# Nanobody variants against human EPS8L2

The target was human epidermal growth factor receptor kinase substrate 8-like protein 2 (EPS8L2).

Target sequence: MHETSQYHVQHLATFIMDKSEAITSVDDAIRKLVQLSSKEKIWTQEMLLQVNDQSLRLLDIESQEELEDFPLPTVQRSQTVLNQLRYPSVLLLVCQDSEQSKPDVHFFHCDEVEAELVHEDIESALADCRLGKKMRPQTLKGHQEKIRQRQSILPPP

Starting nanobody, numbered sequentially along the chain: EVQLVESGGGLVQPGGSLRLSCAASGFTFRNYAMSWVRQAPGKGLEWVATISYSGGTTDYVDSVQGRFTISRDNAKKSLYLQMNSLRAEDTAVYYCAREPFKYYNSKLYYDKRGQGTLVTVSS

A model of the two together, with the target as the first chain:
């Protein structure tokens, strides 16, 4: 059973892995982020990354409002990025829900705890999830409805 | 709880001006890029303008460039849209919308918006 952990991070960027945008691999996404960083076009945003036994959650740093939820089964990849960015400690996550036709790649600067340690925590949670822990059906349905609403151009008030 | 409340809409003649306001509460407003989006009667949603966290960078759809000005006051937790030289085509419900984090390759992603304020441009 994975204990809940919480990390201060800076969100750097999210990309859709889309062939029409020439982003078909993690390496493509890293190259795009490097390009944006060299042009000083990255809008960093402070948030909390929470790792628990069901999901990875992004939370507002002051109010702790949930900004996004990535159920562990939707996390395809966790990886660190070294020496390719002006940020020394970067974590990337590849996430795709069954409602998404293409995965998303999310990049975070890990300024409190090294990205390698956050990555290891995430891998531990993913491993525990794969050893037979299932999301409760009601939790998954709630997440899928949120994803469908997020994909709408006009979210509910 | 997150709230976004738009105001300032109304009926105006072509060539007129309106200023829309959006009052934000329940979240740390200064941490988020904010947008105005609009929906004309019987049409889909159209992005109008976006402003960065600090207000230092703005962007607009071509049809309003030079006529509309997006601005924000982080101390007052407020977002604004100054609309000048209004045209019949600007008739729509205007929504204030929050981006929870930044997508860089063409995806518009809003997780919160208000109920909207109606702008009608008619002679």
């Amino acid at each position: 059973m994975h204990e809940t952990s919480q990390y201060h991070v800076q969100h750097l960027a999210t990309f859709i892995m889309d062939k029409s945008e020439a982003i078909t691999s993690v390496d493509d996404a890293i190259r795009k982020l490097v390009q944006l960083s060299s042009k000083e076009k990255i809008w960093t945003q402070e948030m909390l990354l929470q790792v628990n036994d069901q999901s990875l959650r992004l939370l507002d740093i002051e109010s702790q409002e949930e900004l996004e939820d990535f159920p562990l089964p939707t996390v395809q990849r966790s990886q660190t990025v070294l020496n390719q960015l002006r940020y020394p400690s970067v974590l990337l996550l590849v996430c795709q829900d069954s409602e998404q036709s293409k995965p998303d790649v999310h990049f975070f600067h890990c300024d409190e705890v090294e990205a390698e340690l956050v990555h290891e925590d995430i891998e531990s949670a993913l491993a525990d999830c794969r050893l037979g822990k299932k999301m409760r059906p009601q939790t998954l349905k709630g997440h899928q409805e949120k994803i469908r609403q997020r994909q709408s151009i006009l979210p509910p008030p | 709880e997150v709230q976004l409340v738009e105001s300032g809409g109304g009926l105006v003649q072509p060539g007129g001006s309106l200023r829309l306001s959006c009052a934000a509460s329940g979240f740390t407003f200064r941490n988020y890029a904010m947008s105005w989006v609009r929906q004309a009667p019987g049409k889909g949603l159209e992005w109008v303008a976006t402003i960065s966290y600090s207000g230092g960078t703005t962007d607009y759809v071509d049809s309003v460039q030079g006529r509309f000005t997006i601005s924000r006051d982080n101390a007052k937790k407020s977002l604004y849209l100054q609309m000048n030289s209004l045209r019949a085509e600007d008739t729509a419900v205007y929504y204030c919308a929050r981006e929870p984090f930044k997508y860089y390759n063409s995806k518009l992603y809003y997780d919160k918006r208000g109920q909207g304020t109606l702008v009608t441009v008619s002679s």

Every structure and every judgment of binding here came from computation, not from experiment.

1. The first candidate changed binder Arg30 to Met and Tyr53 to Asp. Arg30, in CDR1, had formed a salt bridge with target Glu62, while Tyr53, in CDR2, lay against target Trp43, Thr44 and Gln45, hydrogen bonding to Gln45 and the Trp43 backbone. The pair scored far below the parent, here the starting design, and gave no reliable pose. Lost charge pairing or lost aromatic packing could each have been responsible.

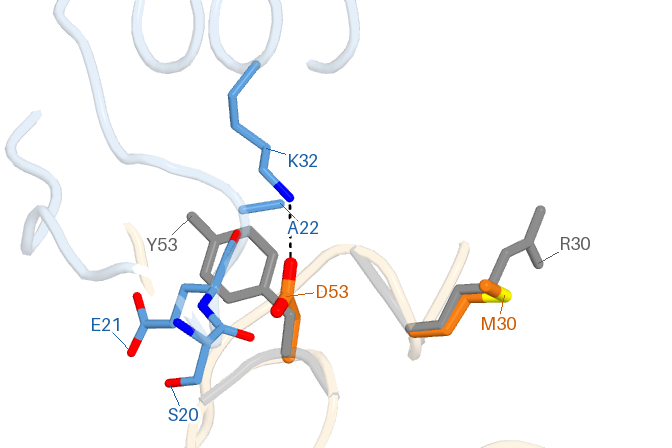
Arg30 to Met and Tyr53 to Asp, with the parent overlaid on the new pose, showing old side chains in gray, new ones in orange and target Ser20, Glu21, Ala22 and Lys32 in blue. Each close-up shows one of several predicted models, with close polar atoms joined by dashes; the description keeps to bonds found in a majority of the models.

2. The same binder residues, facing target Glu62 and Trp43 through Gln45, were mutated differently: Arg30 to Lys and Tyr53 to Gln. This candidate scored far above the parent and replaced it. Gln53 hydrogen bonded to the backbone of target Thr44, Lys30 had no consistent partner, and binder Lys107 lost contact with target Ile16. A compact, neutral side chain at 53 may have fitted better, but these sparser contacts did not explain so large a gain.

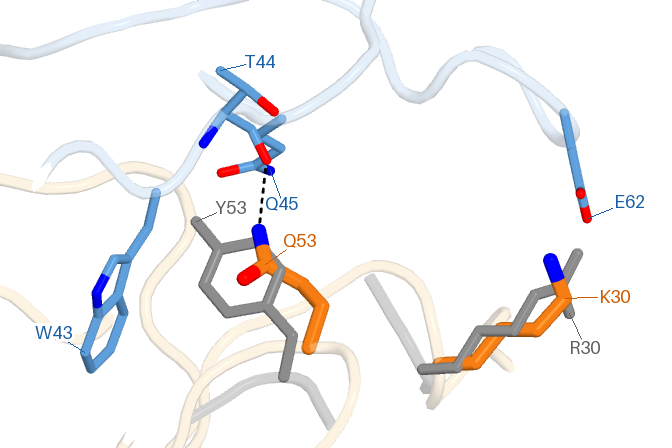
Arg30 to Lys and Tyr53 to Gln, with target Trp43, Thr44, Gln45 and Glu62.

3. Binder Asn31 to His altered a CDR1 residue that only grazed target Gln45, Ile61 and Glu62. The result fell far below the parent, with no convincing placement on the target. Perhaps the imidazole ring could not be accommodated where the smaller amide had been.

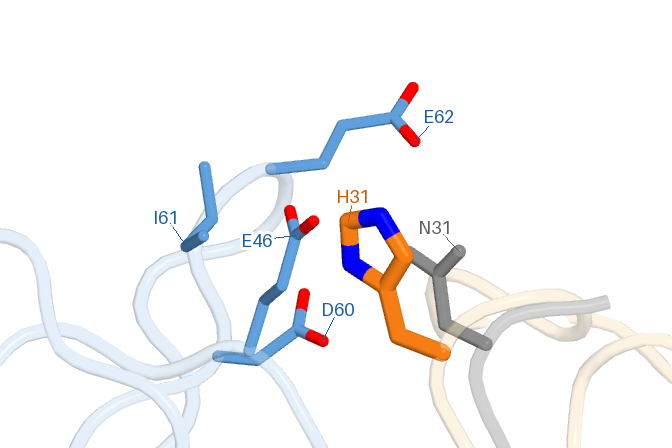
Asn31 to His, with target Glu46, Asp60, Ile61 and Glu62.

4. In CDR3, Lys102 to Gln replaced a residue that rested on target Trp43 and paired its backbone with target Thr14. It scored far below the parent, and the binding mode became uncertain. Glutamine can make the same backbone bond, so the loss probably lay in the side chain, possibly a cation–π interaction with the tryptophan.

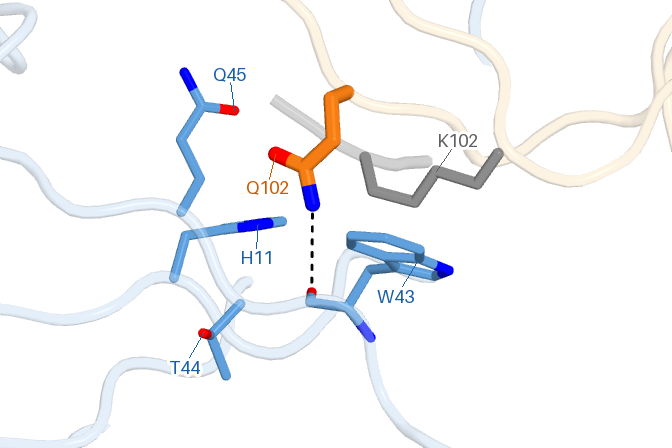
Lys102 to Gln, with target His11, Trp43, Thr44 and Gln45.

5. The next candidate combined binder Gln53 to Thr with Lys102 to Gln, at the contacts with the target's Thr44 backbone and its Thr14 and Trp43, respectively. It too came out far below the parent, without a dependable pose. Gln102 alone had been enough for such a drop, so little could be inferred about Thr53 except that it offered no rescue.

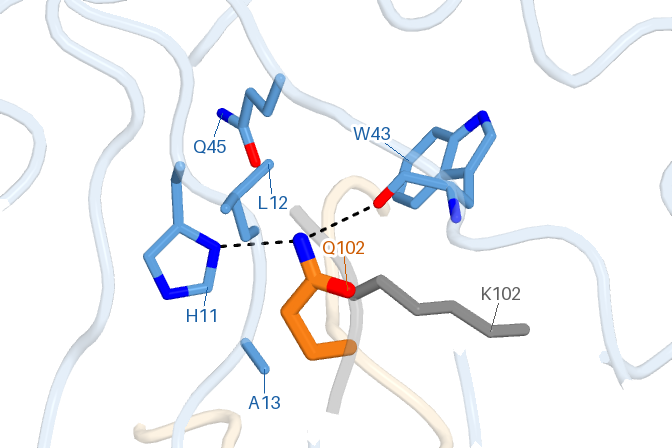
Lys102 to Gln, with target His11, Leu12, Ala13, Trp43 and Gln45.

6. Thr57 to Ser in CDR2 and Lys102 to Arg in CDR3 both changed residues lying against target Trp43. This candidate scored above the parent, and both mutations were carried forward. The new residues still touched Trp43, and Arg102 kept the backbone bond to target Thr14. Farther along the loop, binder Ser106 gained a hydrogen bond to target Glu21, and binder Lys107 returned to target Ile16. Arginine's flat, charged guanidinium may have suited the indole ring, although its effect could not be separated from that of Ser57.

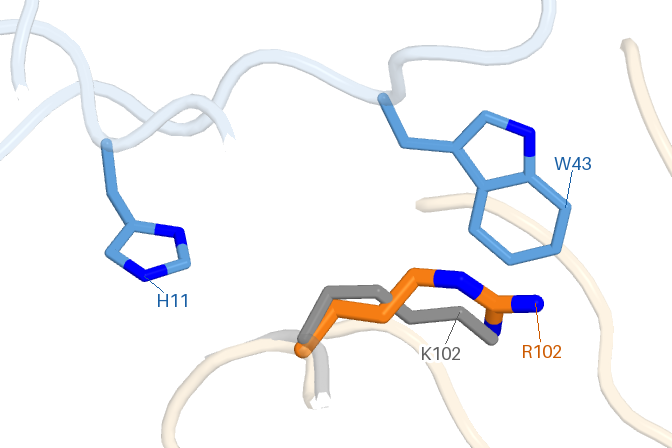
Lys102 to Arg, with target His11 and Trp43.

7. Binder Lys30 to Asp reversed the charge of a residue in slight contact with target Glu62. The score dropped far below the parent's, and no trustworthy pose emerged. Repulsion from the acidic patch around target Asp60 and Glu62 was a plausible cause, since charge acts even without close contact.

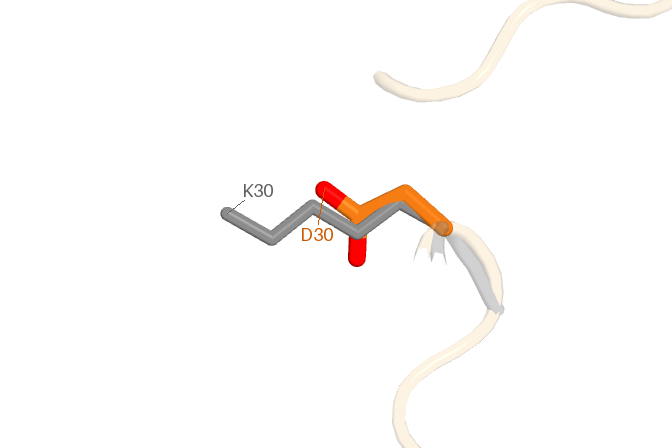
Lys30 to Asp, with the parent overlaid on the new pose and no target residue near enough to draw.

8. Two CDR3 mutations came together, Asn105 to Trp and Asp111 to Trp. Asn105 had touched target Phe15, Ile16 and Glu21 and hydrogen bonded to the Ile16 backbone, while Asp111 sat near the like charge of target Glu65. The candidate scored far below the parent and could not be placed with confidence. The bulk of either indole may have outweighed any relief of repulsion.

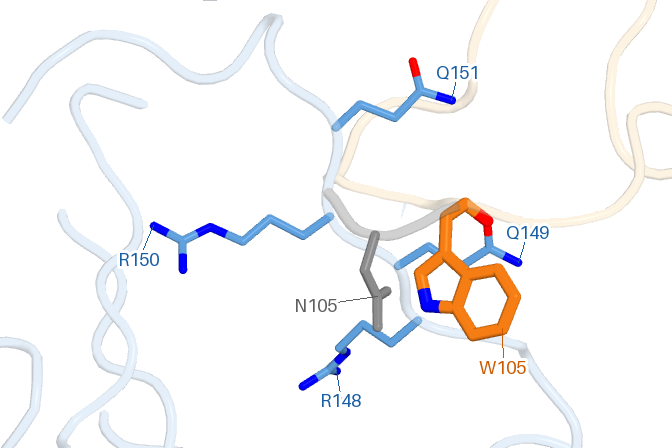
Asn105 to Trp, with the parent overlaid on the new pose beside target Arg148, Gln149, Arg150 and Gln151.

9. Binder Asn31, which in this parent hydrogen bonded to target Asp60, was mutated to Asp. That put the candidate far below the parent, with its pose unresolved. The shape was nearly unchanged, so the likely trouble was trading a hydrogen bond donor for a negative charge beside a target carboxylate. Together with His31, this suggested that both size and chemistry mattered here.

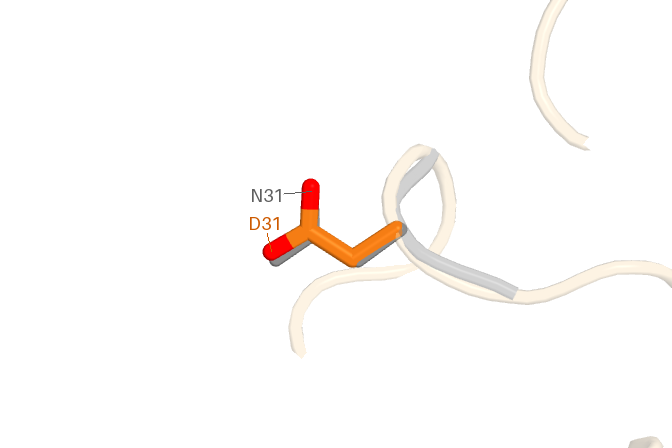
Asn31 to Asp, with the parent overlaid on the new pose and no target residue within drawing range.

10. Ala97 to Phe was paired with Phe101 to Arg in CDR3. Ala97 had just brushed target Leu154, whereas Phe101 nestled among target His11, Thr14, Leu58, Glu68 and His106. The combination scored far below the parent and lacked a well-defined complex. Arginine may have filled the ring's pocket poorly, or Phe97 may have crowded the base of the loop.

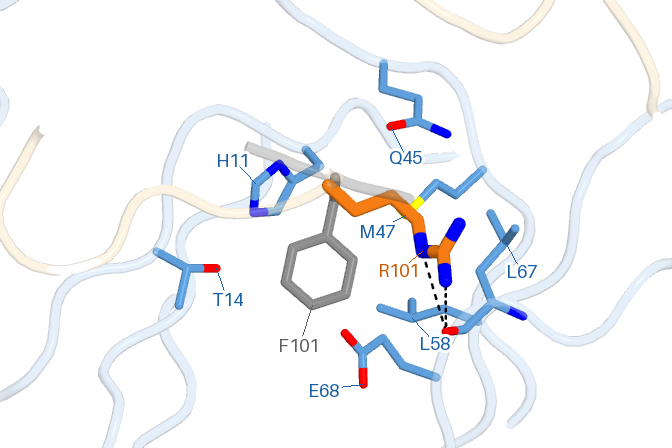
Phe101 to Arg, with target His11, Thr14, Gln45, Met47, Leu58, Leu67 and Glu68.

11. Binder Asn105 to Gly removed the side chain lying against target Phe15, Ile16 and Glu21, and Tyr110 to Phe took the hydroxyl off a ring touching target Ile153. Scoring above the parent, this candidate took its place. Gly105 made only glancing contact with target Glu21 and Pro155, but Phe110 lay against target Gln151 and Ile153. The backbones of binder Phe110 and Leu108 now hydrogen bonded to those of target Gln151 and Ile153, respectively, and framework Val37 and Trp47 closed onto that isoleucine. Glycine's flexibility, the less polar ring, or both may have let CDR3 pair with the target's C-terminal stretch.

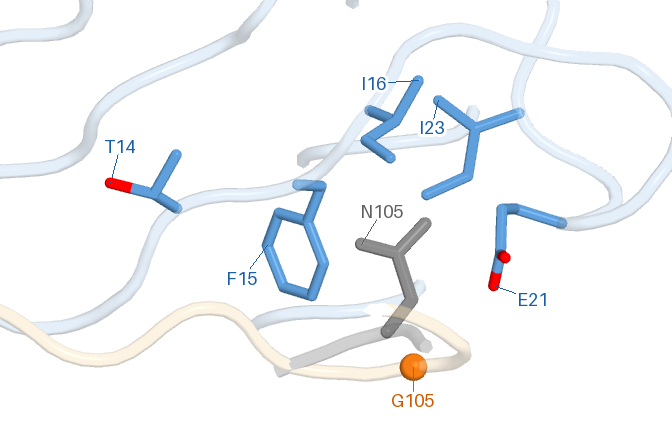
Asn105 to Gly, with target Thr14, Phe15, Ile16, Glu21 and Ile23.

12. Binder Asn31 to Ser accompanied Arg102 to Ile. Asn31 had been skimming target Gln45 and Asp60 through Glu62, and Arg102 had engaged target Thr14 and Trp43. The candidate landed far below the parent, with no reliable pose. Isoleucine, like glutamine, removed the charge beside the tryptophan, though Ser31 could also have contributed.

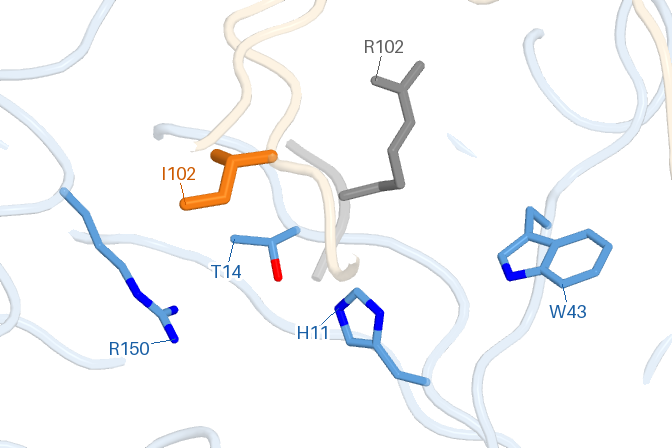
Arg102 to Ile, with target His11, Thr14, Trp43 and Arg150.

13. Binder Arg102 to Met changed the same contact with target Trp43, while Phe110 to Tyr restored the hydroxyl on the ring beside target Gln151 and Ile153. This scored far below the parent and left the interface uncertain. Methionine is long and flexible but neutral, which again fitted a need for positive charge at 102, although Tyr110 confounded the comparison.

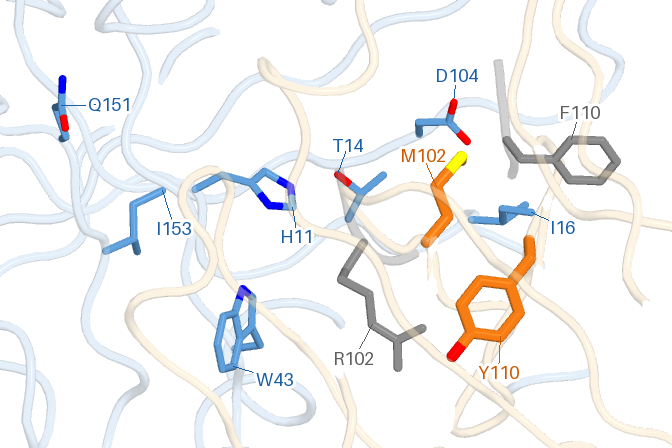
Arg102 to Met and Phe110 to Tyr, with target His11, Thr14, Ile16, Trp43, Asp104, Gln151 and Ile153.

14. Tyr32 to His in CDR1 was combined with Phe110 to Tyr in CDR3. Tyr32 had hydrogen bonded to target Asp60 and leaned on target Leu67, and Phe110 had lain along target Gln151 and Ile153. The score was far below the parent's, and no credible pose was found. The shorter histidine may have failed to reach Asp60. Tyr110 had been tolerated in earlier parents, but was never tested alone in the Gly105 background.

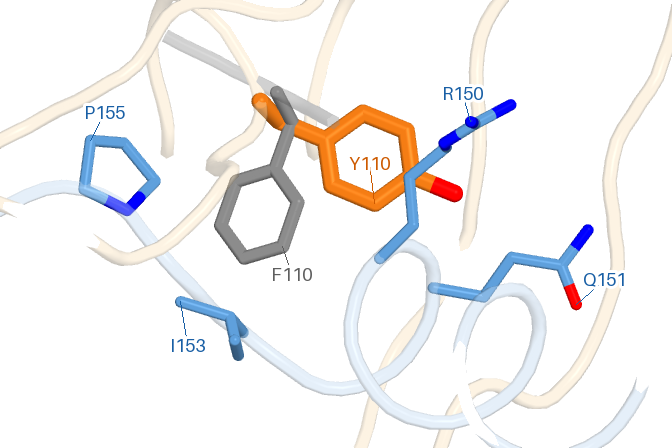
Phe110 to Tyr, with the parent overlaid on the new pose beside target Arg150, Gln151, Ile153 and Pro155.

Candidate 11 was the best overall, scoring far above the start with a confidently predicted interface. It carried Arg30 to Lys, Tyr53 to Gln, Thr57 to Ser, Lys102 to Arg, Asn105 to Gly and Tyr110 to Phe.

Final sequence: EVQLVESGGGLVQPGGSLRLSCAASGFTFKNYAMSWVRQAPGKGLEWVATISQSGGSTDYVDSVQGRFTISRDNAKKSLYLQMNSLRAEDTAVYYCAREPFRYYGSKLYFDKRGQGTLVTVSS

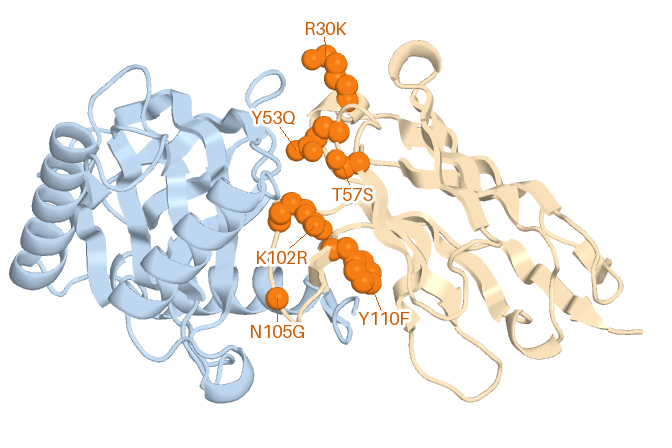
The final complex, with the target in pale blue, the binder in pale orange and side chains that differ from the start as orange spheres.

The predictions favored a binder whose CDR3 paired its backbone with target Thr14, Gln151 and Ile153. Aromatic residues carried much of the packing: Phe101 by target Leu58 and His106, Tyr103 by target Ile16 and Asp104, and Tyr104 by target Phe15 and Leu36, though neither tyrosine was varied. They also favored a long, positive side chain at 102 against target Trp43. The preferred mutations were supported only as pairs: Lys30 with Gln53, Ser57 with Arg102, and Gly105 with Phe110.

Opposite the target's acidic Asp60 and Glu62, the models preferred a CDR1 with hydrogen bond donors, Asn31 and Tyr32, and a positive residue at 30, where lysine formed a salt bridge with Glu62 in the final complex. They argued against acidic residues at binder positions 30 and 31, histidine at 31 and neutral residues at 102. Less certainly, because each came with another mutation, they disfavored bulky rings at 97, 105 and 111, Asp at 53, Arg at 101 and His at 32.